Engineer: The target is the flagellar protein FliT from a Gammaproteobacteria bacterium, and the binder is an antibody Fv.

Target sequence: MDSIARQHQWQAILQMTEQLQQLSVDESWQAMNELGARRQAGLEDFFAVPVSLKEAEEVAAGIQQILQSDQRLINRGRAHQAEMSDAVKKISGTRQAIRAYTHIHTTPT

Starting design: VH: EVKLVESGEGLVKPGGSLKLSCAASGFTFSKYIMSWVRQTPEKRLDWVAYIDQDGSEKYYADTVKGRFTISRDNARNTLYLQMSSLKSEDTAMYYCTRNPRNPSDASREVWGTGTTVTVSS VL: DIVMTQSQKFMSTSVGDRVSVTCKASQNIGYSVAWYQQKSGQSPKVVIYSADLRNSGVPDRFTGSGSGTDFTLTISNVQSEDLAEYFCHQFKTSPSTFGGGTKLEIK

Predicted structure:
């Protein structure tokens, strides 16, 4: 039962990541900041528990999707410097944290 | 195309047994958590059971625990529900469901078309 | 178990109107709710995930809102094809549980 709840948590994080892309295209920077903060809290909750071997491949694939999506958000924010928002800065910080978790929690040994 | 097709519908007497099957196609079956959900004639949705990717973890609703067994055959892409000691309150449409998984279908939970179980004297 | 309560079992509305379906959780579940639409003779399908995230292919007249214990599915500019039963579903803790459903009638 816990594995279903974790899968839903992860799915929600990925859907928030897709919505952040759409908000970036729409240049809705305030909404991006709010959704980015919500996703950050979700990521912290999810990674408070170690990633198990059974979920590792799925989580690793999702991390790559998040990192690629976040890089596009960062590039777009830099291209529109006058409208850069806290959401872009938070996404940059989240990307660094996710990469640290990937090295520690998802690398097979 | 992702498809889930349930079978094994039946009319059984109380105390009887029935086995449902769900044939999966269009995706790598062994990578997904699978579930059974039922809908009563009153349209109430009840979760019944789930099974993890390799079948090593199985979970049941309290109302079916000890009477129902979920299983999977990853070589045949098939999910099963063995039902025993059936009661009238088990009468429902039974759906096979595929839980969401990244990256290709992250936004989509998939439901089958359902199969009917009727428990009646 | 977390009890999901949809206090209105039936709602009647007209094309073009705005309708809100409510759902209350027996404890704080954050954003861990999905909304399902079930049309007659069909299996349920998710329209809103994680309280307010619209699934692909769902019209933008469907919006979800709320967090914690109180959740709302709002359908603006209701269309005749929105005739369906609507369920909330929590996935915060096992066992996952559904609301009793709200049947929307279009008149």
């Amino acid at each position: 039962m816990d594995s279903i709840a974790r899968q839903h948590q992860w799915q929600a994080i990925l859907q928030m990541t897709e919505q952040l892309q759409q908000l970036s295209v729409d240049e809705s920077w305030q909404a991006m900041n709010e959704l980015g903060a919500r996703r950050q809290a979700g990521l912290e909750d999810f990674f408070a528990v170690p990633v198990s071997l059974k979920e590792a491949e799925e989580v690793a694939a999702g991390i790559q999707q998040i990192l690629q999506s976040d890089q596009r958000l960062i590039n777009r924010g830099r291209a529109h410097q006058a409208e850069m928002s806290d959401a872009v800065k938070k996404i940059s910080g989240t990307r660094q944290a996710i990469r640290a978790y990937t090295h520690i929690h998802t690398t097979p040994t | 195309e992702v498809k889930l097709v349930e079978s094994g519908e039946g009319l059984v007497k109380p105390g009887g047994s029935l086995k449902l099957s769900c044939a999966a196609s269009g995706f790598t079956f062994s990578k997904y958590i699978m579930s059974w959900v039922r809908q009563t004639p009153e349209k109430r949705l009840d979760w019944v059971a789930y099974i993890d990717q390799d079948g090593s973890e199985k979970y049941y609703a309290d109302t079916v625990k000890g009477r129902f067994t979920i299983s999977r055959d990853n070589a045949r892409n098939t999910l099963y529900l063995q039902m025993s000691s059936l009661k009238s309150e088990d009468t429902a449409m039974y759906y096979c469901t595929r839980n969401p998984r990244n990256p290709s279908d992250a936004s989509r939970e998939v439901w089958g078309t359902g199969t009917t179980v009727t428990v009646s004297s | 178990d977390i009890v999901m309560t949809q206090s209105q079992k039936f709602m009647s509305t007209s094309v073009g109107d705005r309708v809100s379906v409510t759902c209350k959780a027996s404890q704080n579940i954050g954003y861990s709710v999905a909304w399902y639409q079930q049309k007659s003779g069909q299996s349920p399908k998710v329209v809103i995930y994680s309280a307010d995230l619209r699934n692909s292919g769902v019209p933008d007249r469907f919006t979800g809102s709320g967090s914690g214990t109180d959740f709302t599915l709002t359908i603006s500019n209701v269309q005749s094809e929105d005739l369906a039963e609507y369920f909330c579903h929590q996935f915060k803790t096992s066992p996952s549980t559904f609301g009793g459903g709200t049947k929307l009638e279009i008149k």

How does the starting design sit?

Analyst: It has no reliable placement on FliT. All structures and binding effects here come from computation, with nothing measured at the bench. Residues are numbered sequentially along each chain, not by an antibody scheme.

Engineer: What does heavy-chain Pro100Met, in CDR-H3, do?

Analyst: It gives a predicted loss. Proline restricts backbone motion, so replacing it may loosen the loop, but neither version docks clearly enough to reveal contacts.

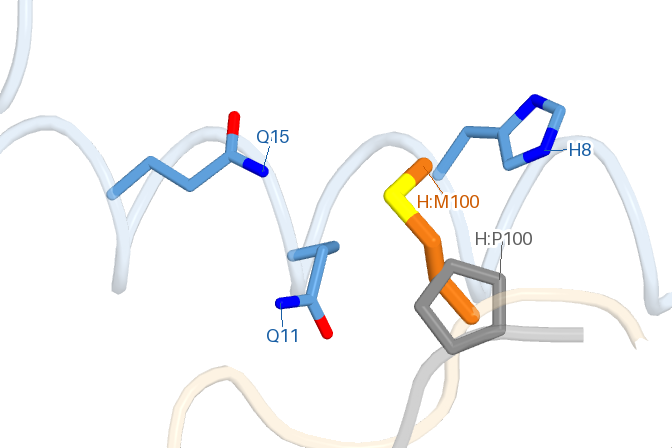
Heavy-chain Pro100Met, with the old side chain gray, the new one orange and target His8, Gln11 and Gln15 blue. Dashes in these pictures mark polar contacts in a single prediction; the description keeps to bonds found in a majority of the models.

Engineer: And next door, heavy-chain Arg101Leu?

Analyst: The modelled interaction gets weaker. A long, positive side chain becomes a shorter, nonpolar one, but the placement stays uncertain, so no contact accounts for the result.

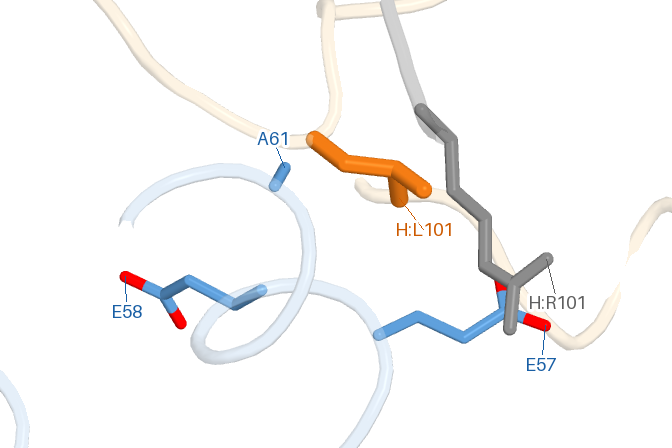
Heavy-chain Arg101Leu near target Glu57, Glu58 and Ala61, with the old binder laid onto the new pose.

Engineer: What about light-chain Ser94Val, in CDR-L3?

Analyst: Another predicted loss. Valine removes a hydroxyl that could form hydrogen bonds, though without a settled pose its role is unclear. The starting design stays.

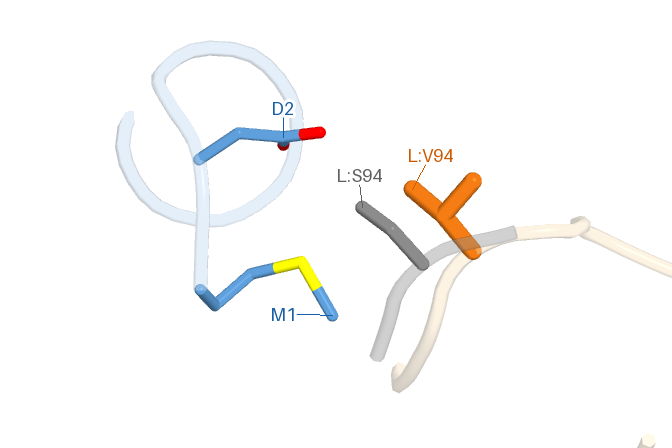
Light-chain Ser94Val beside target Met1 and Asp2.

Engineer: How does heavy-chain Tyr50Trp, in CDR-H2, fare?

Analyst: It brings a predicted gain and becomes the best design so far. The antibody now takes a definite position, with the tryptophan against target Asp2, Ser3 and Ile4. Its broader ring may give the target's N-terminal end more surface to rest on.

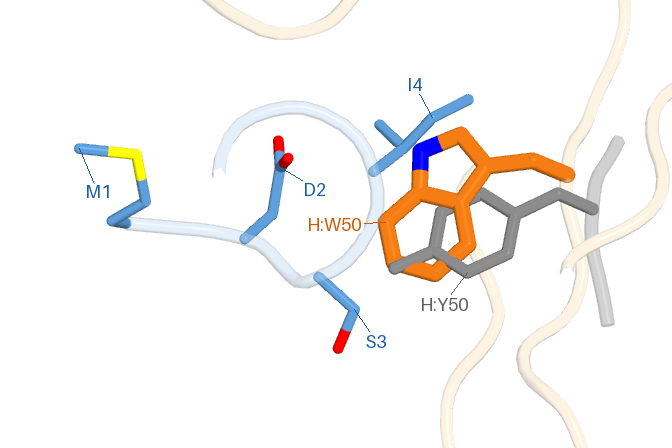
Heavy-chain Tyr50Trp with target Met1, Asp2, Ser3 and Ile4.

Engineer: On that background, what about heavy-chain Arg101Ser/light-chain Leu53Tyr?

Analyst: A large predicted loss, and the placement becomes uncertain again. Heavy-chain Arg101 had lain against target Glu58 and hydrogen-bonded through its backbone to target Gln11. Light-chain Leu53, in CDR-L2, had met target Gln15 and Met16. Tyrosine may be too bulky there, but this variant cannot separate the two mutations.

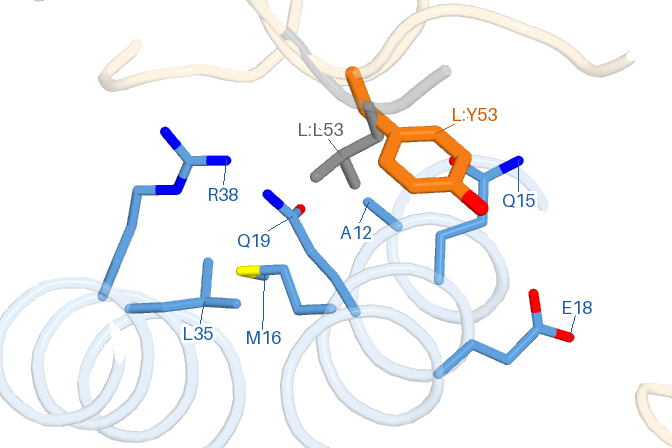
Light-chain Leu53Tyr among target residues including Gln15, Met16 and Gln19.

Engineer: And light-chain Asp52Trp, also in CDR-L2?

Analyst: The modelled interaction weakens. Aspartate forms a salt bridge with target Arg38, whereas tryptophan only leans on it. Elsewhere, light-chain Lys92 gains a salt bridge to target Asp45 and heavy-chain Lys31 loses one to target Glu57, among other shifts. Charge pairing seems to suit this position better than aromatic bulk.

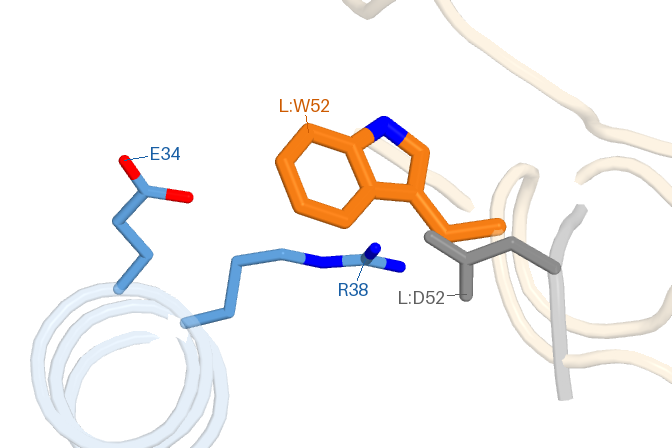
Light-chain Asp52Trp with target Glu34 and Arg38.

Engineer: What happens with light-chain Tyr31Leu/Ser50Arg?

Analyst: Predicted binding falls sharply, and no dependable pose remains. Both original residues engage target Arg38: the CDR-L1 tyrosine lies against it, and the CDR-L2 serine hydrogen-bonds to it through backbone and side chain. A new arginine could repel it, though losing the ring may matter too.

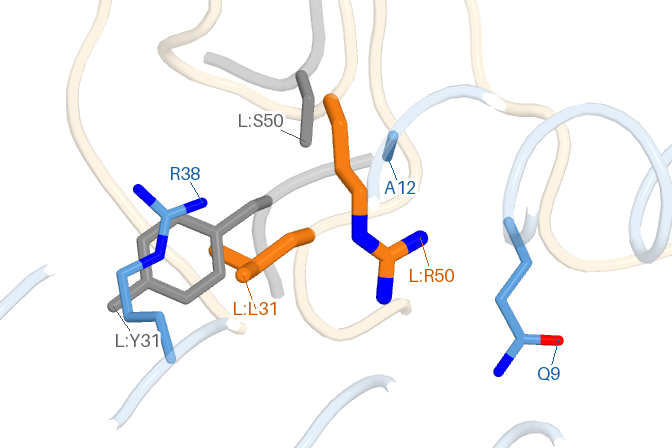
Light-chain Tyr31Leu/Ser50Arg with target Gln9, Ala12 and Arg38.

Engineer: Back in CDR-H3, what about heavy-chain Pro103Ser/Ser107Asn?

Analyst: The modelled interaction gets stronger, and both mutations carry forward. Proline had touched target Leu14 and Glu18. Serine keeps those contacts, reaches target Gln15 and hydrogen-bonds to target Glu18 and Gln65. Heavy-chain position 107 has no lasting contact either way, and heavy-chain Arg108 leaves target Gln15. The new hydrogen bonds may help, but neither mutation is tested alone.

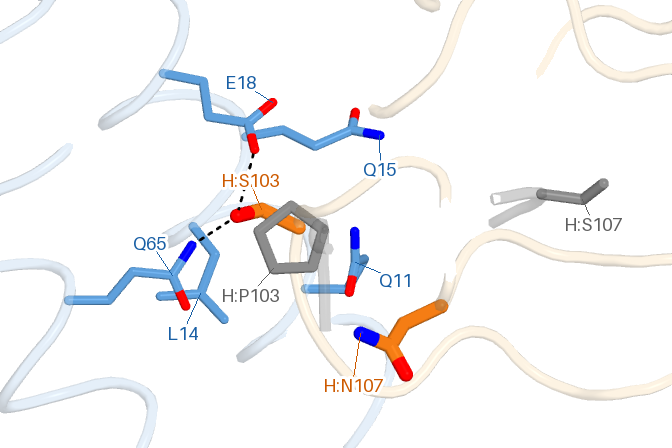
Heavy-chain Pro103Ser/Ser107Asn with target Gln11, Leu14, Gln15, Glu18 and Gln65.

Engineer: What comes of heavy-chain Trp50Tyr/Asn99Leu/Arg101Ser?

Analyst: A predicted gain, making this the best design so far. The restored tyrosine touches only target Ile4. Leucine gives up asparagine's hydrogen bonds to target Gln7 and His8 and just grazes Ile4 and His8. Serine hydrogen-bonds to target Glu58, where arginine had simply rested.

The backbone of heavy-chain Pro100 also gains a bond to target Gln7, while heavy-chain Lys31 loses its salt bridge, Ile33 its contact with target Ser3, and Ser103 its bond to target Glu18. The loop may sit better overall, but these mixed changes single out no mutation.

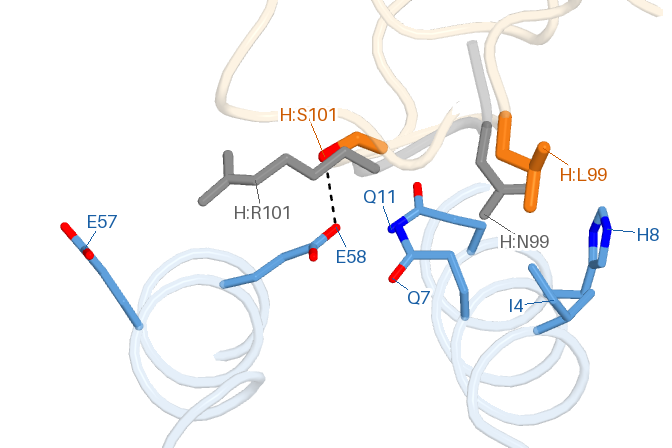
Heavy-chain Asn99Leu/Arg101Ser with target residues including Ile4, Gln7, His8 and Glu58.

Engineer: And heavy-chain Ser101Phe/Ser103Pro/Arg108Glu?

Analyst: The modelled interaction gets much weaker. Phenylalanine trades the hydrogen bond to target Glu58 for packing against Gln7, Trp10 and Glu58. Proline meets target Leu14, Gly62 and Gln65, where serine by now had no stable contact. Glutamate loses arginine's hold on target Gln15 and its salt bridge to target Glu18, and heavy-chain Asn102 loses a backbone bond to target Gln11. Added packing apparently cannot repay the lost polar contacts.

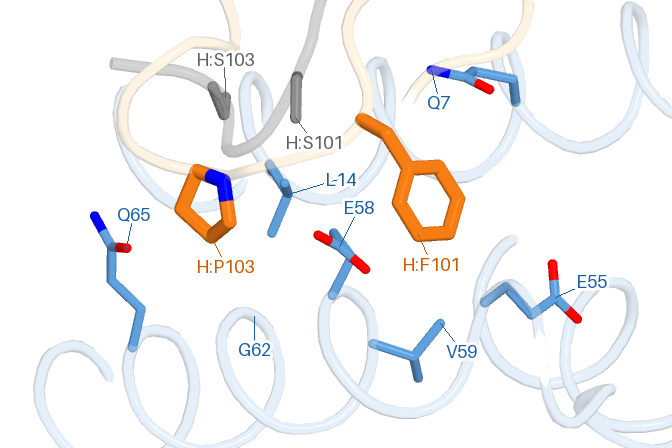
Heavy-chain Ser101Phe/Ser103Pro with target residues including Gln7, Leu14, Glu58 and Gln65.

Engineer: How about heavy-chain Ser104Ile with light-chain Tyr31Trp/Phe91Tyr?

Analyst: The predicted loss is large, and the docking becomes unreliable. Heavy-chain Ser104 had no regular partner, while light-chain Tyr31 lay against target Arg38 and light-chain Phe91, in CDR-L3, against target His8. Every replacement is bigger, so crowding is plausible, but its source is unresolved.

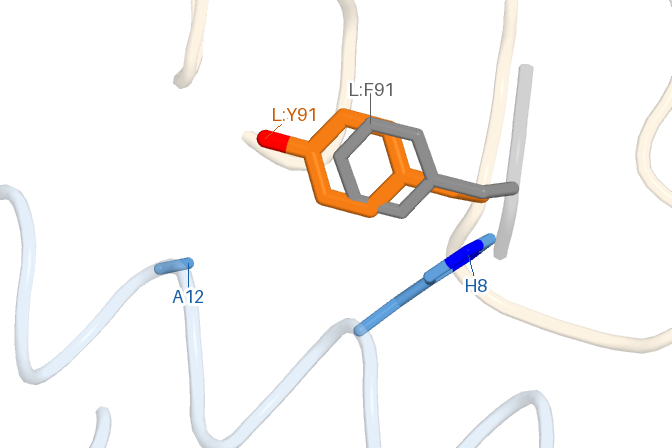
Light-chain Phe91Tyr beside target His8 and Ala12.

Engineer: What does heavy-chain Ser103Ile do?

Analyst: It strengthens the modelled interaction and is kept. Where serine made no persistent contact, isoleucine rests against target Glu57 and Glu58, perhaps using the carbon stretches of those acidic side chains. Heavy-chain Lys31 regains its salt bridge to target Glu57, and heavy-chain Asn102 adds a hydrogen bond to target Trp10, so part of the benefit may be indirect.

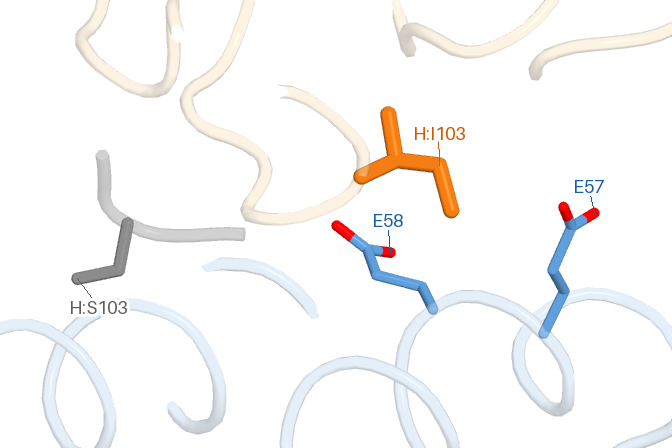
Heavy-chain Ser103Ile near target Glu57 and Glu58, with the old binder superposed on the new pose.

Engineer: And light-chain Ile29Val/Asn55His?

Analyst: That pair gives a predicted loss. Neither residue at position 29, in CDR-L1, steadily touches FliT, and both at position 55, in CDR-L2, only brush target Gln15. Light-chain Ser94 loses its backbone bond to target Asp2, but the mutated sites themselves explain little.

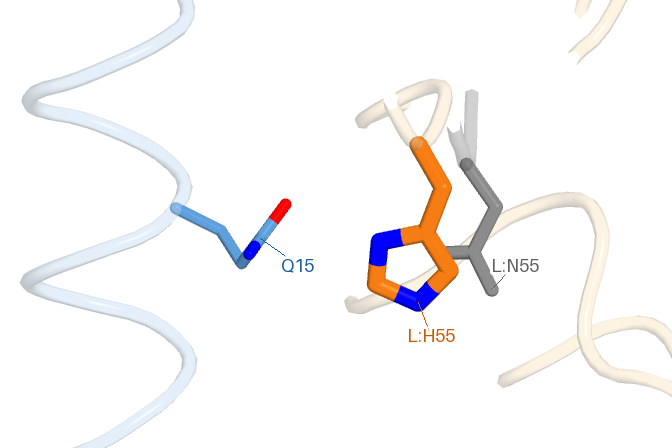
Light-chain Asn55His, from the paired variant, beside target Gln15.

Engineer: What about light-chain Asn55His alone?

Analyst: The modelled interaction is again weaker than in the best design so far. Histidine turns a glancing contact with target Gln15 into a hydrogen bond, but heavy-chain Asn107 loses the bond it has by now formed with target Glu18. A new bond in one loop may come at another loop's expense.

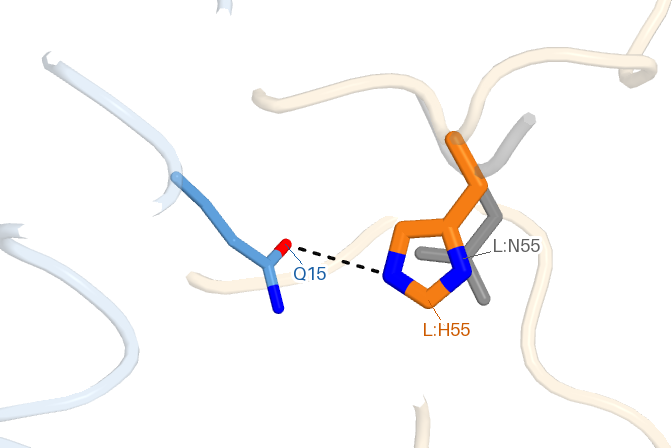
Light-chain Asn55His on its own, beside target Gln15.

Engineer: How does heavy-chain Ala106Pro fare?

Analyst: It causes a large predicted loss. Neither residue holds on to the target, and heavy-chain Asn102 even gains contact with target Glu58, so the contacts do not explain it. Proline may impose an unsuitable backbone shape on CDR-H3.

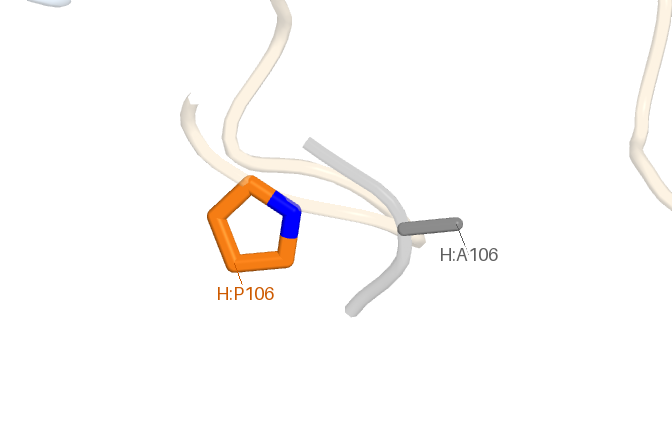
Heavy-chain Ala106Pro, with the old binder laid onto the new pose and no target residue near enough to draw.

Engineer: And heavy-chain Arg108Asp/light-chain Tyr49Arg?

Analyst: The modelled interaction becomes far weaker. Aspartate loses arginine's contact with target Gln15 and its salt bridge to target Glu18, which may now repel it. The framework tyrosine had hydrogen-bonded to target His8 and covered His8, Gln11, Ala12 and Gln15, whereas its replacement reaches only Gln15. New light-chain backbone bonds form to that glutamine, but bonds to target Glu18, Arg38 and Gln65 disappear elsewhere. Either mutation could be costly.

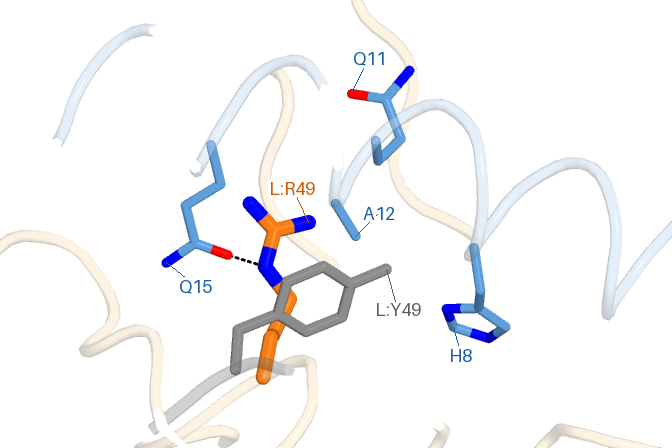
Light-chain Tyr49Arg with target His8, Gln11, Ala12 and Gln15.

Engineer: Which design comes out best overall?

Analyst: The one carrying heavy-chain Asn99Leu/Arg101Ser/Pro103Ile/Ser107Asn relative to the start, all in CDR-H3. Heavy-chain position 50 is back to tyrosine, and the light chain is unchanged. Its predicted binding is far stronger than the starting design's, with a well-defined interface.

Final design: VH: EVKLVESGEGLVKPGGSLKLSCAASGFTFSKYIMSWVRQTPEKRLDWVAYIDQDGSEKYYADTVKGRFTISRDNARNTLYLQMSSLKSEDTAMYYCTRLPSNISDANREVWGTGTTVTVSS VL: DIVMTQSQKFMSTSVGDRVSVTCKASQNIGYSVAWYQQKSGQSPKVVIYSADLRNSGVPDRFTGSGSGTDFTLTISNVQSEDLAEYFCHQFKTSPSTFGGGTKLEIK

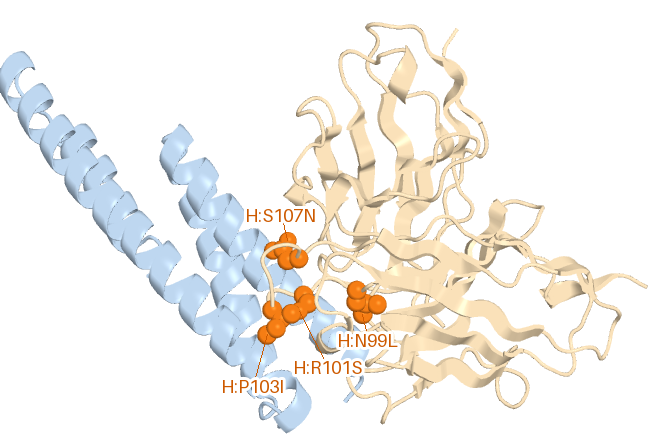
The whole final complex, with the target pale blue, the binder pale orange and side chains that differ from the start as orange spheres.

Engineer: So what does this target want from a binder?

Analyst: The predictions favor a largely polar CDR-H3 fitted against FliT's helices. Heavy-chain Asn102 is central, hydrogen-bonding to target Trp10, Gln11, Glu58 and Gln65. Around it, the favored heavy chain has a small hydrogen-bond donor at 101 for target Glu58, isoleucine at 103 against target Glu57 and Glu58, and an amide at 107 for target Glu18. Of those three, only the isoleucine's benefit is isolated. Heavy-chain Ile33, Tyr50 and Leu99 supply nonpolar surface around target Ile4.

They also favor matched charges: heavy-chain Lys31 with target Glu57, heavy-chain Arg108 with target Glu18, heavy-chain Asp52 and Glu57 with target Lys54, and light-chain Asp52 with target Arg38. Light-chain Tyr31 and Ser50 add a ring and a hydroxyl at that arginine, while light-chain Tyr49 and Phe91 set aromatic rings against target His8.

The predictions argue against proline at heavy-chain 106, tryptophan at light-chain 52 and histidine at light-chain 55. Less certainly, since these come in combinations, they disfavor an acid at heavy-chain 108, arginine at light-chain 49 or 50, and bulkier side chains at light-chain 31, 53 or 91.